# Shaping a minibinder against bacterioferritin

A tyrosine sits on a surface loop of Paeniclostridium bacterioferritin, an iron-storage protein, offering both an aromatic ring and a polar hydroxyl. What should a 70-residue minibinder place against it and its neighbours?

Target sequence: MKEYNNQVYVSSQPYPSIRVKGKNIFYAEILMDDYAGYISEFSAISQYIYHSLDLGKVDKNLANMYIQISKVEMHHLDILGQVITLLGGNPQYRGSYSTNFKPWNGSFVYYGVNICERLYKDLESEYSAIASYKRHIEIIDDEYIRKILQRIILDEKVHIKHFKSAIKKYCN

Starting binder: ELSDEQIMKDIEKWFRSQIEVMKSQGSSPEEMEEMKENFEEYLVEPYIKSEKNREKMKKIMKKIIEEILK

Predicted structure:
């Protein structure tokens, strides 16, 4: 049952099967940074929920956009966690190489209150996520994982369109 | 299932790459030692099964820092 109208915030393409060619802790740790590093699904979830809560009294439509996008990022977190597990890793909430293995914490989140600045920051974060996924696609020699990351990128591109539209409306 | 040997090769490759990046960014020897300690806690201890191999891996990572700091 569809309780939420979230189809606007995802690509129309189906998600691929969650599979890996075999165990590889190197790949698992690469994906830990996408999972819960500085630029990560967990950071995006947390930041967008915060922005939604902060906007709730000001603009319900913008707040709803943020909460719905955060739900898509939760799905990405779940997918990455499953892949990390299949690879032999442990998807604890920490980054890895690019985050110096730091536990995820609230300092990874942008808490600025200006609507326009947060929209630009969130747009920047979506581009950074795509760039990170593209780098990891180049490194990871596992087609199942590559297809998963490519599919996640399609959702991030949808989010970029929504953030650009919001910027056009709110940043003038 | 991955052998200790394969895991050690993966850790060595990744650690060397990480220390080289840190050097290029101006990181201090103390920061490199912290990275080594993190590799030990999060990669060496949980994934390498043999105590002998864990000690060997720690020595390898120490030598990498020494080589890169030359």
């Amino acid at each position: 049952m569809k309780e939420y109208n979230n189809q606007v915030y995802v690509s129309s393409q189906p998600y691929p099967s969650i599979r890996v060619k075999g165990k590889n802790i190197f790949y698992a740790e690469i994906l830990m940074d996408d999972y819960a590093g500085y630029i990560s699904e967990f950071s995006a979830i947390s930041q967008y929920i915060y922005h939604s809560l902060d906007l709730g009294k000001v603009d319900k439509n913008l707040a709803n956009m943020y909460i719905q996008i955060s739900k898509v990022e939760m799905h990405h977190l779940d997918i990455l966690g499953q892949v990390i597990t299949l690879l032999g890793g442990n998807p604890q909430y920490r980054g890895s190489y690019s985050t110096n293995f730091k536990p995820w914490n609230g300092s990874f989140v942008y808490y600025g209150v200006n609507i326009c600045e947060r929209l630009y920051k969130d747009l920047e974060s979506e581009y950074s996520a795509i760039a990170s996924y593209k780098r990891h696609i180049e490194i990871i020699d596992d087609e199942y994982i590559r297809k998963i990351l490519q599919r996640i990128i399609l959702d991030e591109k949808v989010h970029i369109k929504h953030f650009k539209s919001a910027i056009k409306k709110y940043c003038n | 299932e991955l052998s200790d040997e394969q895991i050690m090769k993966d850790i060595e490759k990744w650690f060397r790459s990480q220390i080289e990046v840190m050097k290029s960014q101006g990181s201090s020897p103390e920061e490199m030692e912290e990275m080594k300690e993190n590799f030990e806690e999060y990669l060496v201890e949980p994934y390498i099964k043999s105590e002998k191999n864990r000690e060997k891996m720690k020595k390898i990572m120490k030598k990498i820092i020494e080589e890169i700091l030359k």

Every structure and every change in binding here is computed from modelled interfaces, not measured.

That tyrosine is the target's Y97, near loop residues N100 and F101, while I25, F26 and E29 lie on a helix. Mutations are always in the binder. Each variant is compared with the reference, the best design so far.

## 1. E34->R

Problem: Binder E34, on helix 2, has no steady contact with the target. Does reversing its charge with E34->R matter?

Solution: The mutation is predicted to be tolerated, with no real change, and the reference stays. Arginine finds no lasting partner either, which probably explains the indifference.

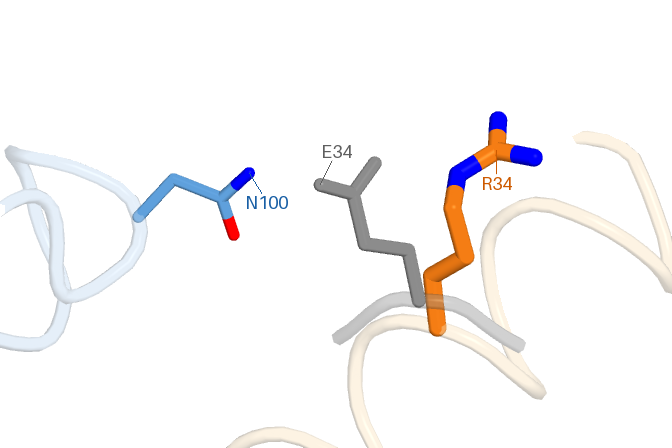
E34->R near target N100, with the old side chain gray, the new one orange and the target's residues blue. Throughout, dashed lines are the polar contacts of just the one model drawn; the text follows the consensus of the predictions, so the two can differ.

## 2. Y42->R

Problem: Binder Y42, on helix 2, rests against target R94 and F101. What does Y42->R do?

Solution: This variant comes out behind in the prediction and is dropped. It cannot be placed on the target with confidence, so its contacts are unknown. Trading a ring for a positive charge near R94 may unsettle this pose, but that is conjecture.

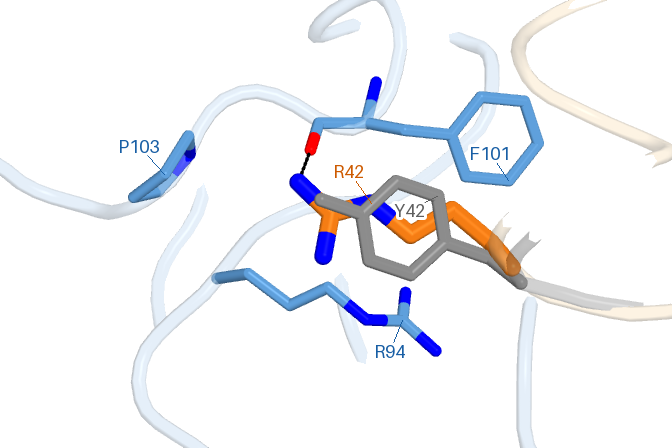
Y42->R with target R94, F101 and P103.

## 3. F39->H

Problem: Binder F39, on helix 2, leans on target F101. How does a smaller, polar ring fare in F39->H?

Solution: It is predicted to be advantageous, and the variant becomes the reference. H39 still touches F101, and now also lies against target Y97 and hydrogen bonds to it. Histidine probably suits this spot because it combines a flat face with nitrogens able to form such bonds.

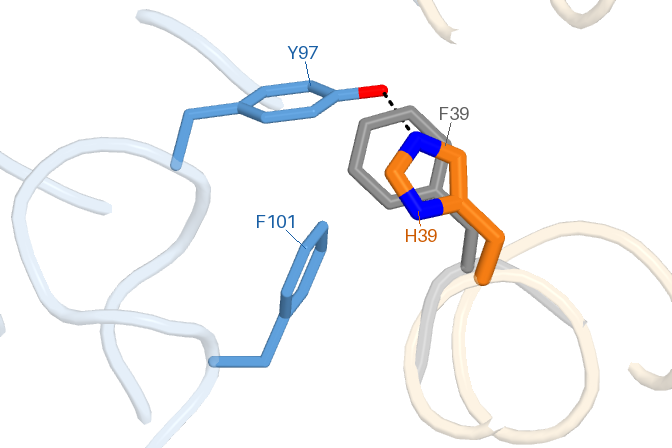
F39->H with target Y97 and F101.

## 4. D10->I, Y42->K and Y47->H

Problem: In the reference, binder D10 on helix 1 has no steady contact, and Y42 meets target R94 and F101. Y47, on a loop, touches target I25 and G89 and hydrogen bonds to E29. What follows from D10->I, Y42->K and Y47->H together?

Solution: The trio comes out ahead in the prediction and is carried forward. The pose shifts: I10 meets target F26 and Y27, K42 keeps F101, and H47 moves to F26. Binder L2 and I7 also gain F26, while W14 leaves it for S96. Contacts from binder E1 to target K23 and from I7 to I25 disappear.

Gathering nonpolar side chains around F26 is a plausible benefit, though no single mutation can claim it. Lysine's presence also shows that a positive charge at 42 is not ruled out.

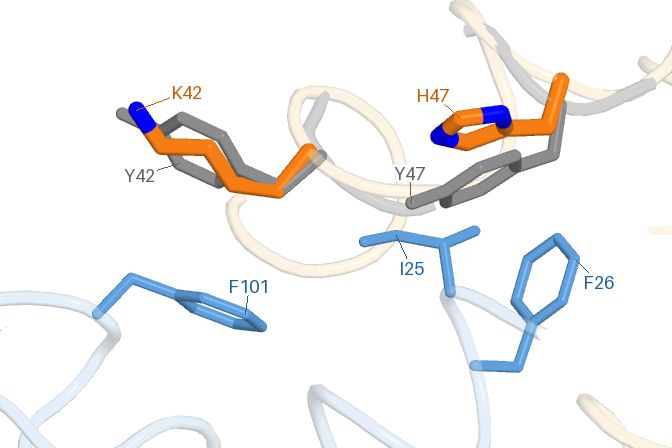
Y47->H and Y42->K with target I25, F26 and F101, the old binder laid onto the new pose.

## 5. Q18->E

Problem: Binder Q18, on helix 1, lies against target Y97. Q18->E adds a negative charge with little change of shape. What is the effect?

Solution: The prediction puts this variant ahead, making it the reference. E18 keeps Y97 but sits close to target D33, a like charge that would ordinarily repel it. The contacts do not explain the gain.

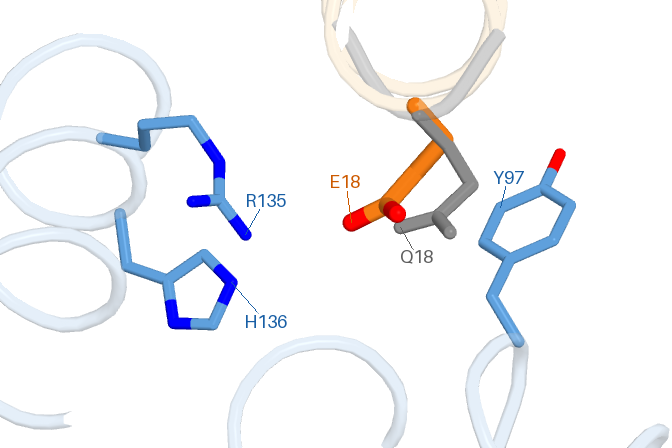
Q18->E with target Y97, R135 and H136.

## 6. L43->F

Problem: Binder L43, on helix 2, touches target F26 and F101. What happens when L43->F puts a ring there?

Solution: The mutation is predicted to be strongly advantageous and joins the reference. F43 retains both phenylalanines and also reaches target E29 and Y97, although binder W14 loses S96. A broad, nonpolar ring probably fills the space between the target's helix and loop more fully than leucine does.

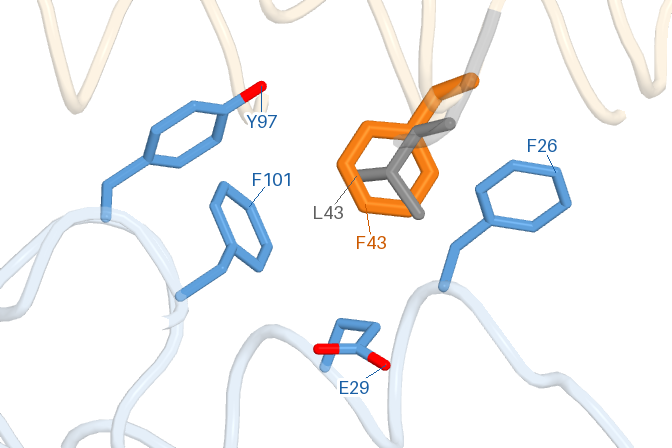
L43->F with target F26, E29, Y97 and F101.

## 7. H47->Y

Problem: Binder H47 now rests on target I25 and F26. What comes of restoring the original residue with H47->Y?

Solution: Tyrosine is predicted to be tolerated, finishing about level, so H47 stays. Y47 touches the same residues and does not recover its earlier hydrogen bond to E29. Either ring seems able to cover this patch.

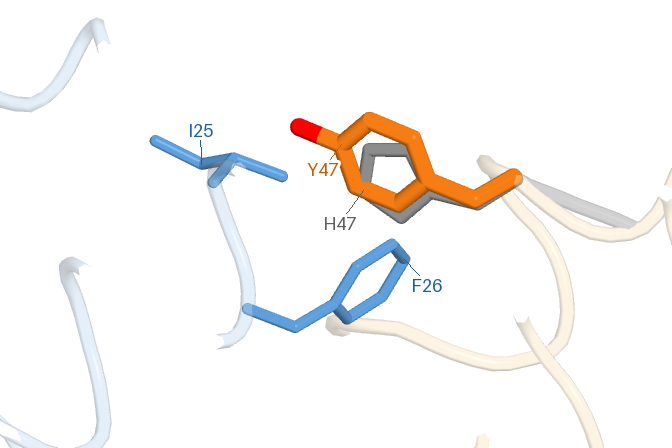
H47->Y with target I25 and F26.

## 8. S50->A

Problem: Binder S50 is a loop residue with no steady target contact. Does removing its hydroxyl through S50->A register?

Solution: The prediction is essentially unchanged, and the reference stands. Alanine also stays clear of the target, so there is probably little to gain or lose.

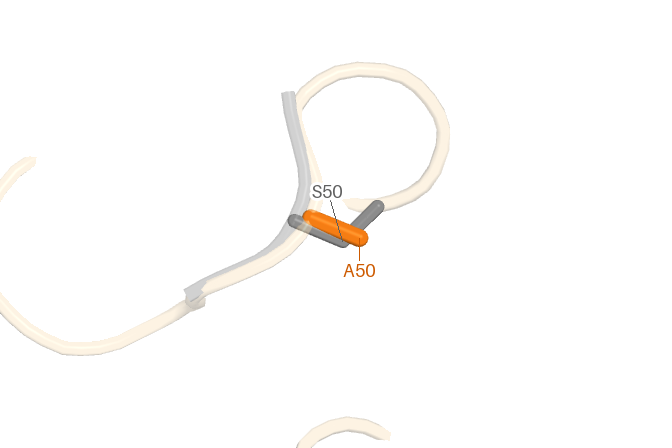
S50->A, with no target residue close enough to be drawn.

## 9. M35->K

Problem: Binder M35, on helix 2, touches target Y97. How does the charged side chain of M35->K compare?

Solution: Lysine is predicted to be tolerated but no better, and M35 is kept. K35 still meets Y97, and the backbone of binder H39 gains a hydrogen bond to that tyrosine. Lysine's long carbon stem may simply stand in for methionine.

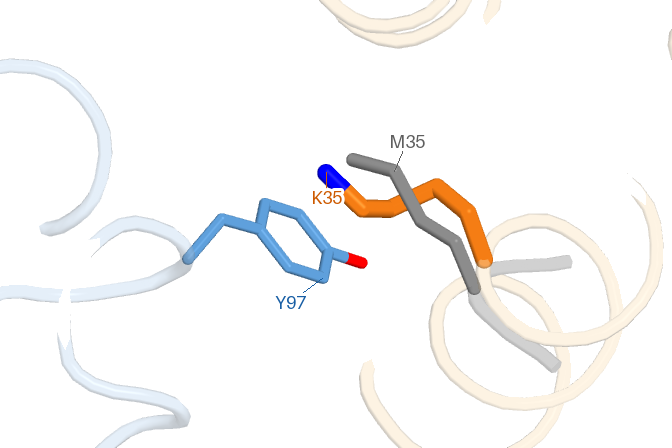
M35->K with target Y97.

## 10. I7->V, E18->R and H39->S

Problem: Binder I7 touches target F26, E18 lies against Y97 near D33, and H39 both touches and hydrogen bonds to Y97. Where do I7->V, E18->R and H39->S lead?

Solution: They come out far behind in the prediction and are discarded. V7 keeps F26, and R18 keeps Y97 without the like-charge pairing, though it forms no salt bridge to D33. S39 has no steady contact, and binder W14 loses target E29. Losing histidine's hold on Y97 is a likely cost, but the mutations cannot be separated.

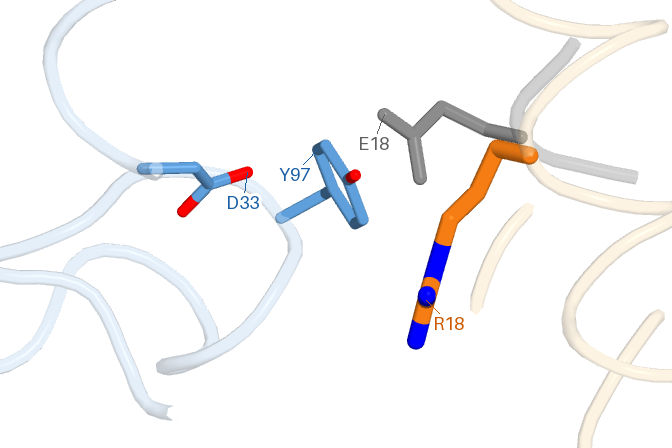
E18->R with target D33 and Y97.

## 11. F43->H

Problem: Binder F43 sits among target F26, E29, Y97 and F101. What does the polar ring of F43->H do here?

Solution: It is predicted to be damaging, so F43 remains. H43 touches F26 and Y97 and hydrogen bonds to the latter, but loses E29 and F101. The new bond apparently cannot repay the lost coverage. The same substitution that helps at 39 hurts at 43.

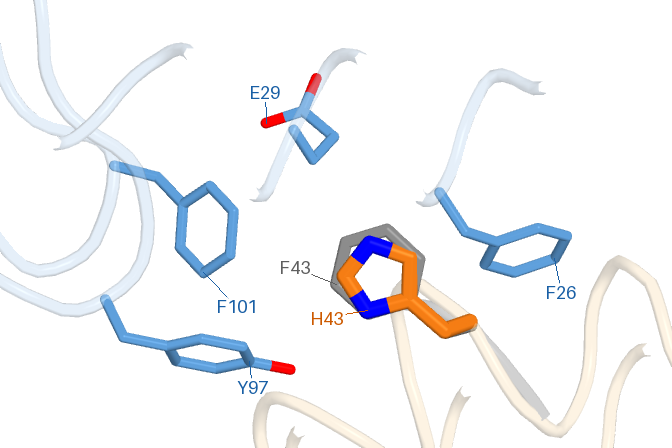
F43->H with target F26, E29, Y97 and F101.

## 12. K13->L, W14->Y and H47->R

Problem: On helix 1, binder K13 touches target I139, and W14 spans E29, I30, Y97 and I139. Binder H47 covers target I25 and F26. How do K13->L, W14->Y and H47->R fare?

Solution: The combination is predicted to be severely damaging, and none of it is kept. L13 and R47 retain their predecessors' partners, while Y14 loses E29 and hydrogen bonds to target D33. Binder N38 gains target F101, but L2 loses F26. Shrinking tryptophan's broad ring may be responsible, although it is not tested alone.

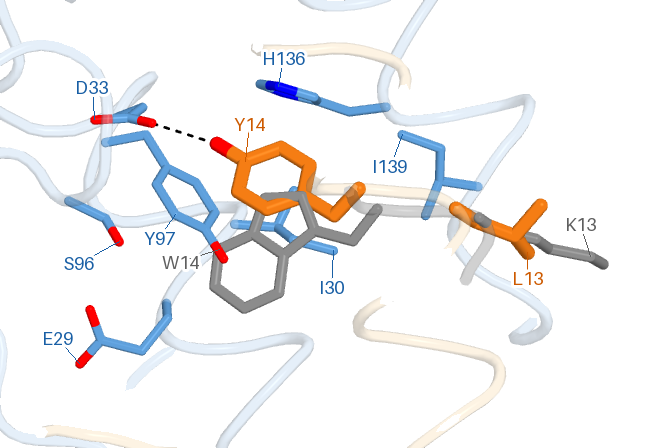
W14->Y and K13->L with target E29, I30, D33, S96, Y97, H136 and I139.

## 13. I10->V, K13->R and F43->M

Problem: Binder I10 meets target F26 and Y27, K13 meets I139, and F43 meets F26, E29, Y97 and F101. What results from I10->V, K13->R and F43->M?

Solution: The prediction leaves this variant far behind the reference, which holds. V10 and R13 keep the same partners and binder W14 regains target S96, but M43 loses Y97. Flexible methionine may fill the space less well than a ring, and the smaller valine could add to the loss.

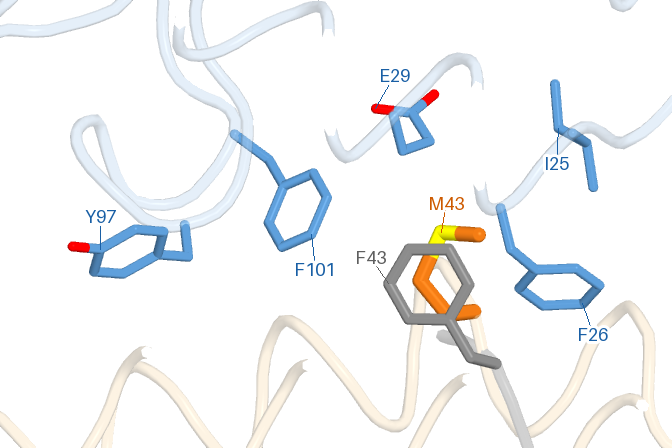
F43->M with target I25, F26, E29, Y97 and F101.

## 14. F43->Y

Problem: Binder F43 bridges target F26 and E29 on the helix with Y97 and F101 on the loop. What does the extra hydroxyl of F43->Y change?

Solution: Tyrosine comes out behind in the prediction and is not adopted. Y43 keeps F26, E29 and F101 and hydrogen bonds to E29, but no longer reaches Y97. Satisfying the hydroxyl may draw the ring away from a better position.

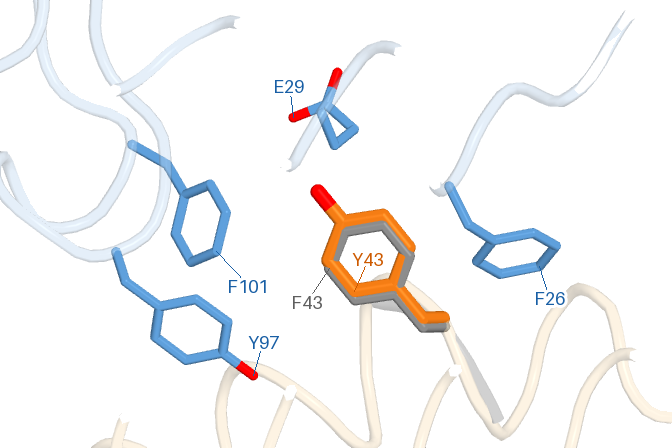
F43->Y with target F26, E29, Y97 and F101.

## 15. S17->K, H39->I and K42->M

Problem: Binder S17, on helix 1, touches target I139, H39 hydrogen bonds to and rests on Y97, and K42 lies against F101. What do S17->K, H39->I and K42->M bring?

Solution: Together they are predicted to be heavily damaging, leaving the reference in place. K17 keeps I139 and adds a salt bridge to target E138, M42 keeps F101, and binder W14 gains S96. I39 gives up Y97 for F101. As in variant 10, a large loss accompanies the removal of H39, which suggests its importance without isolating it.

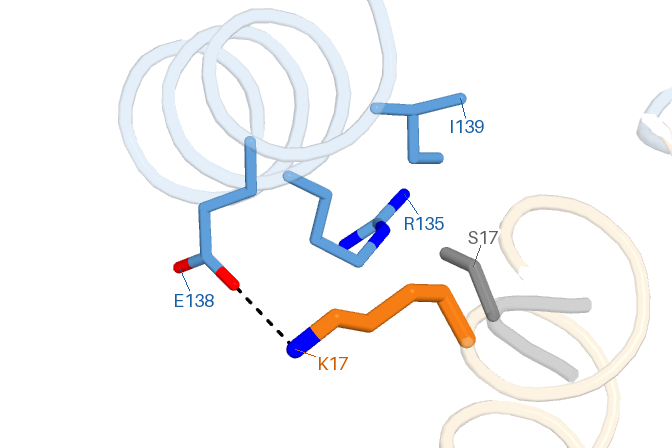
S17->K with target R135, E138 and I139.

## 16. L2->E, N38->Q and F43->Y

Problem: Binder L2, near the chain's start, touches target F26. N38, on helix 2, only grazes target Y97, N100 and F101, while F43 meets F26, E29, Y97 and F101. What is the outcome of L2->E, N38->Q and F43->Y?

Solution: The variant falls behind in the prediction and is set aside. E2 leaves F26 and merely brushes target N24, Q38 hydrogen bonds to N100, and Y43 again trades Y97 for a hydrogen bond to E29. F43->Y is predicted to be damaging alone, so it may account for the loss, and its companions do not rescue it.

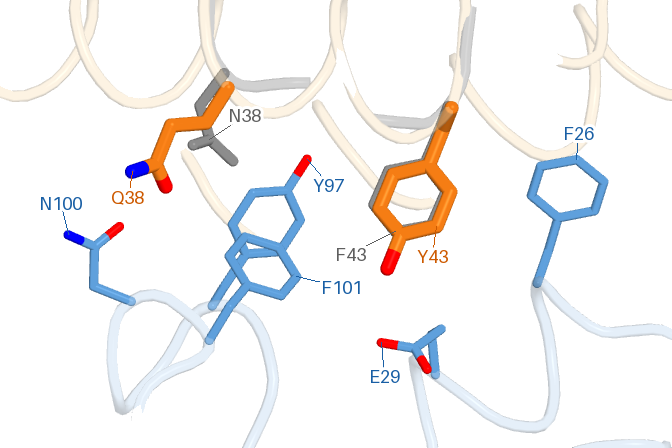
F43->Y and N38->Q with target F26, E29, Y97, N100 and F101.

## What this target wants

The best design is variant 6, carrying D10->I, Q18->E, F39->H, Y42->K, L43->F and Y47->H. It comes out far ahead of the start in the prediction, with a confidently modelled interface.

Final binder: ELSDEQIMKIIEKWFRSEIEVMKSQGSSPEEMEEMKENHEEKFVEPHIKSEKNREKMKKIMKKIIEEILK

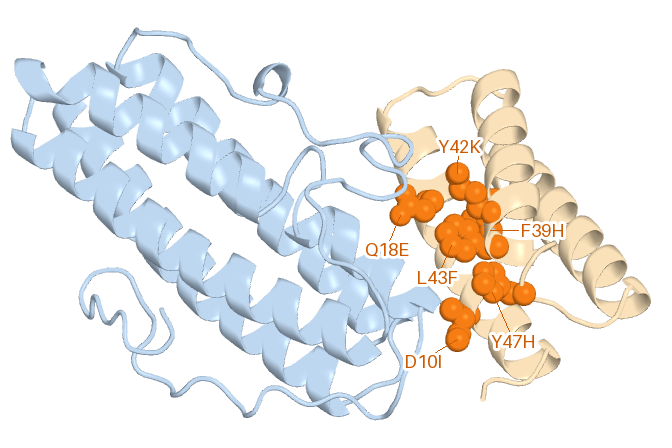
The whole final complex, with the target pale blue, the binder pale orange and the side chains that differ from the start as orange spheres.

The predictions favor covering the target's aromatic residues F26, Y97 and F101. The clearest preference is phenylalanine at binder position 43, which touches them all. At 39 they favor histidine, a ring that can hydrogen bond to Y97, and at 18 glutamate over glutamine, for reasons that remain unclear.

Around target F26, the favored design places nonpolar L2, I7, I10 and I11, with a ring at 47 that can be histidine or tyrosine. Binder W14 spans target E29, I30, Y97 and I139, and K42 meets F101, though neither is tested alone. Positions 34, 35 and 50 accept the substitutions tried.

The predictions argue against polar rings at 43, against arginine at 42 in the starting pose and, less conclusively, against replacing H39 or W14. Above all, they discourage giving up aromatic coverage for a new hydrogen bond or salt bridge.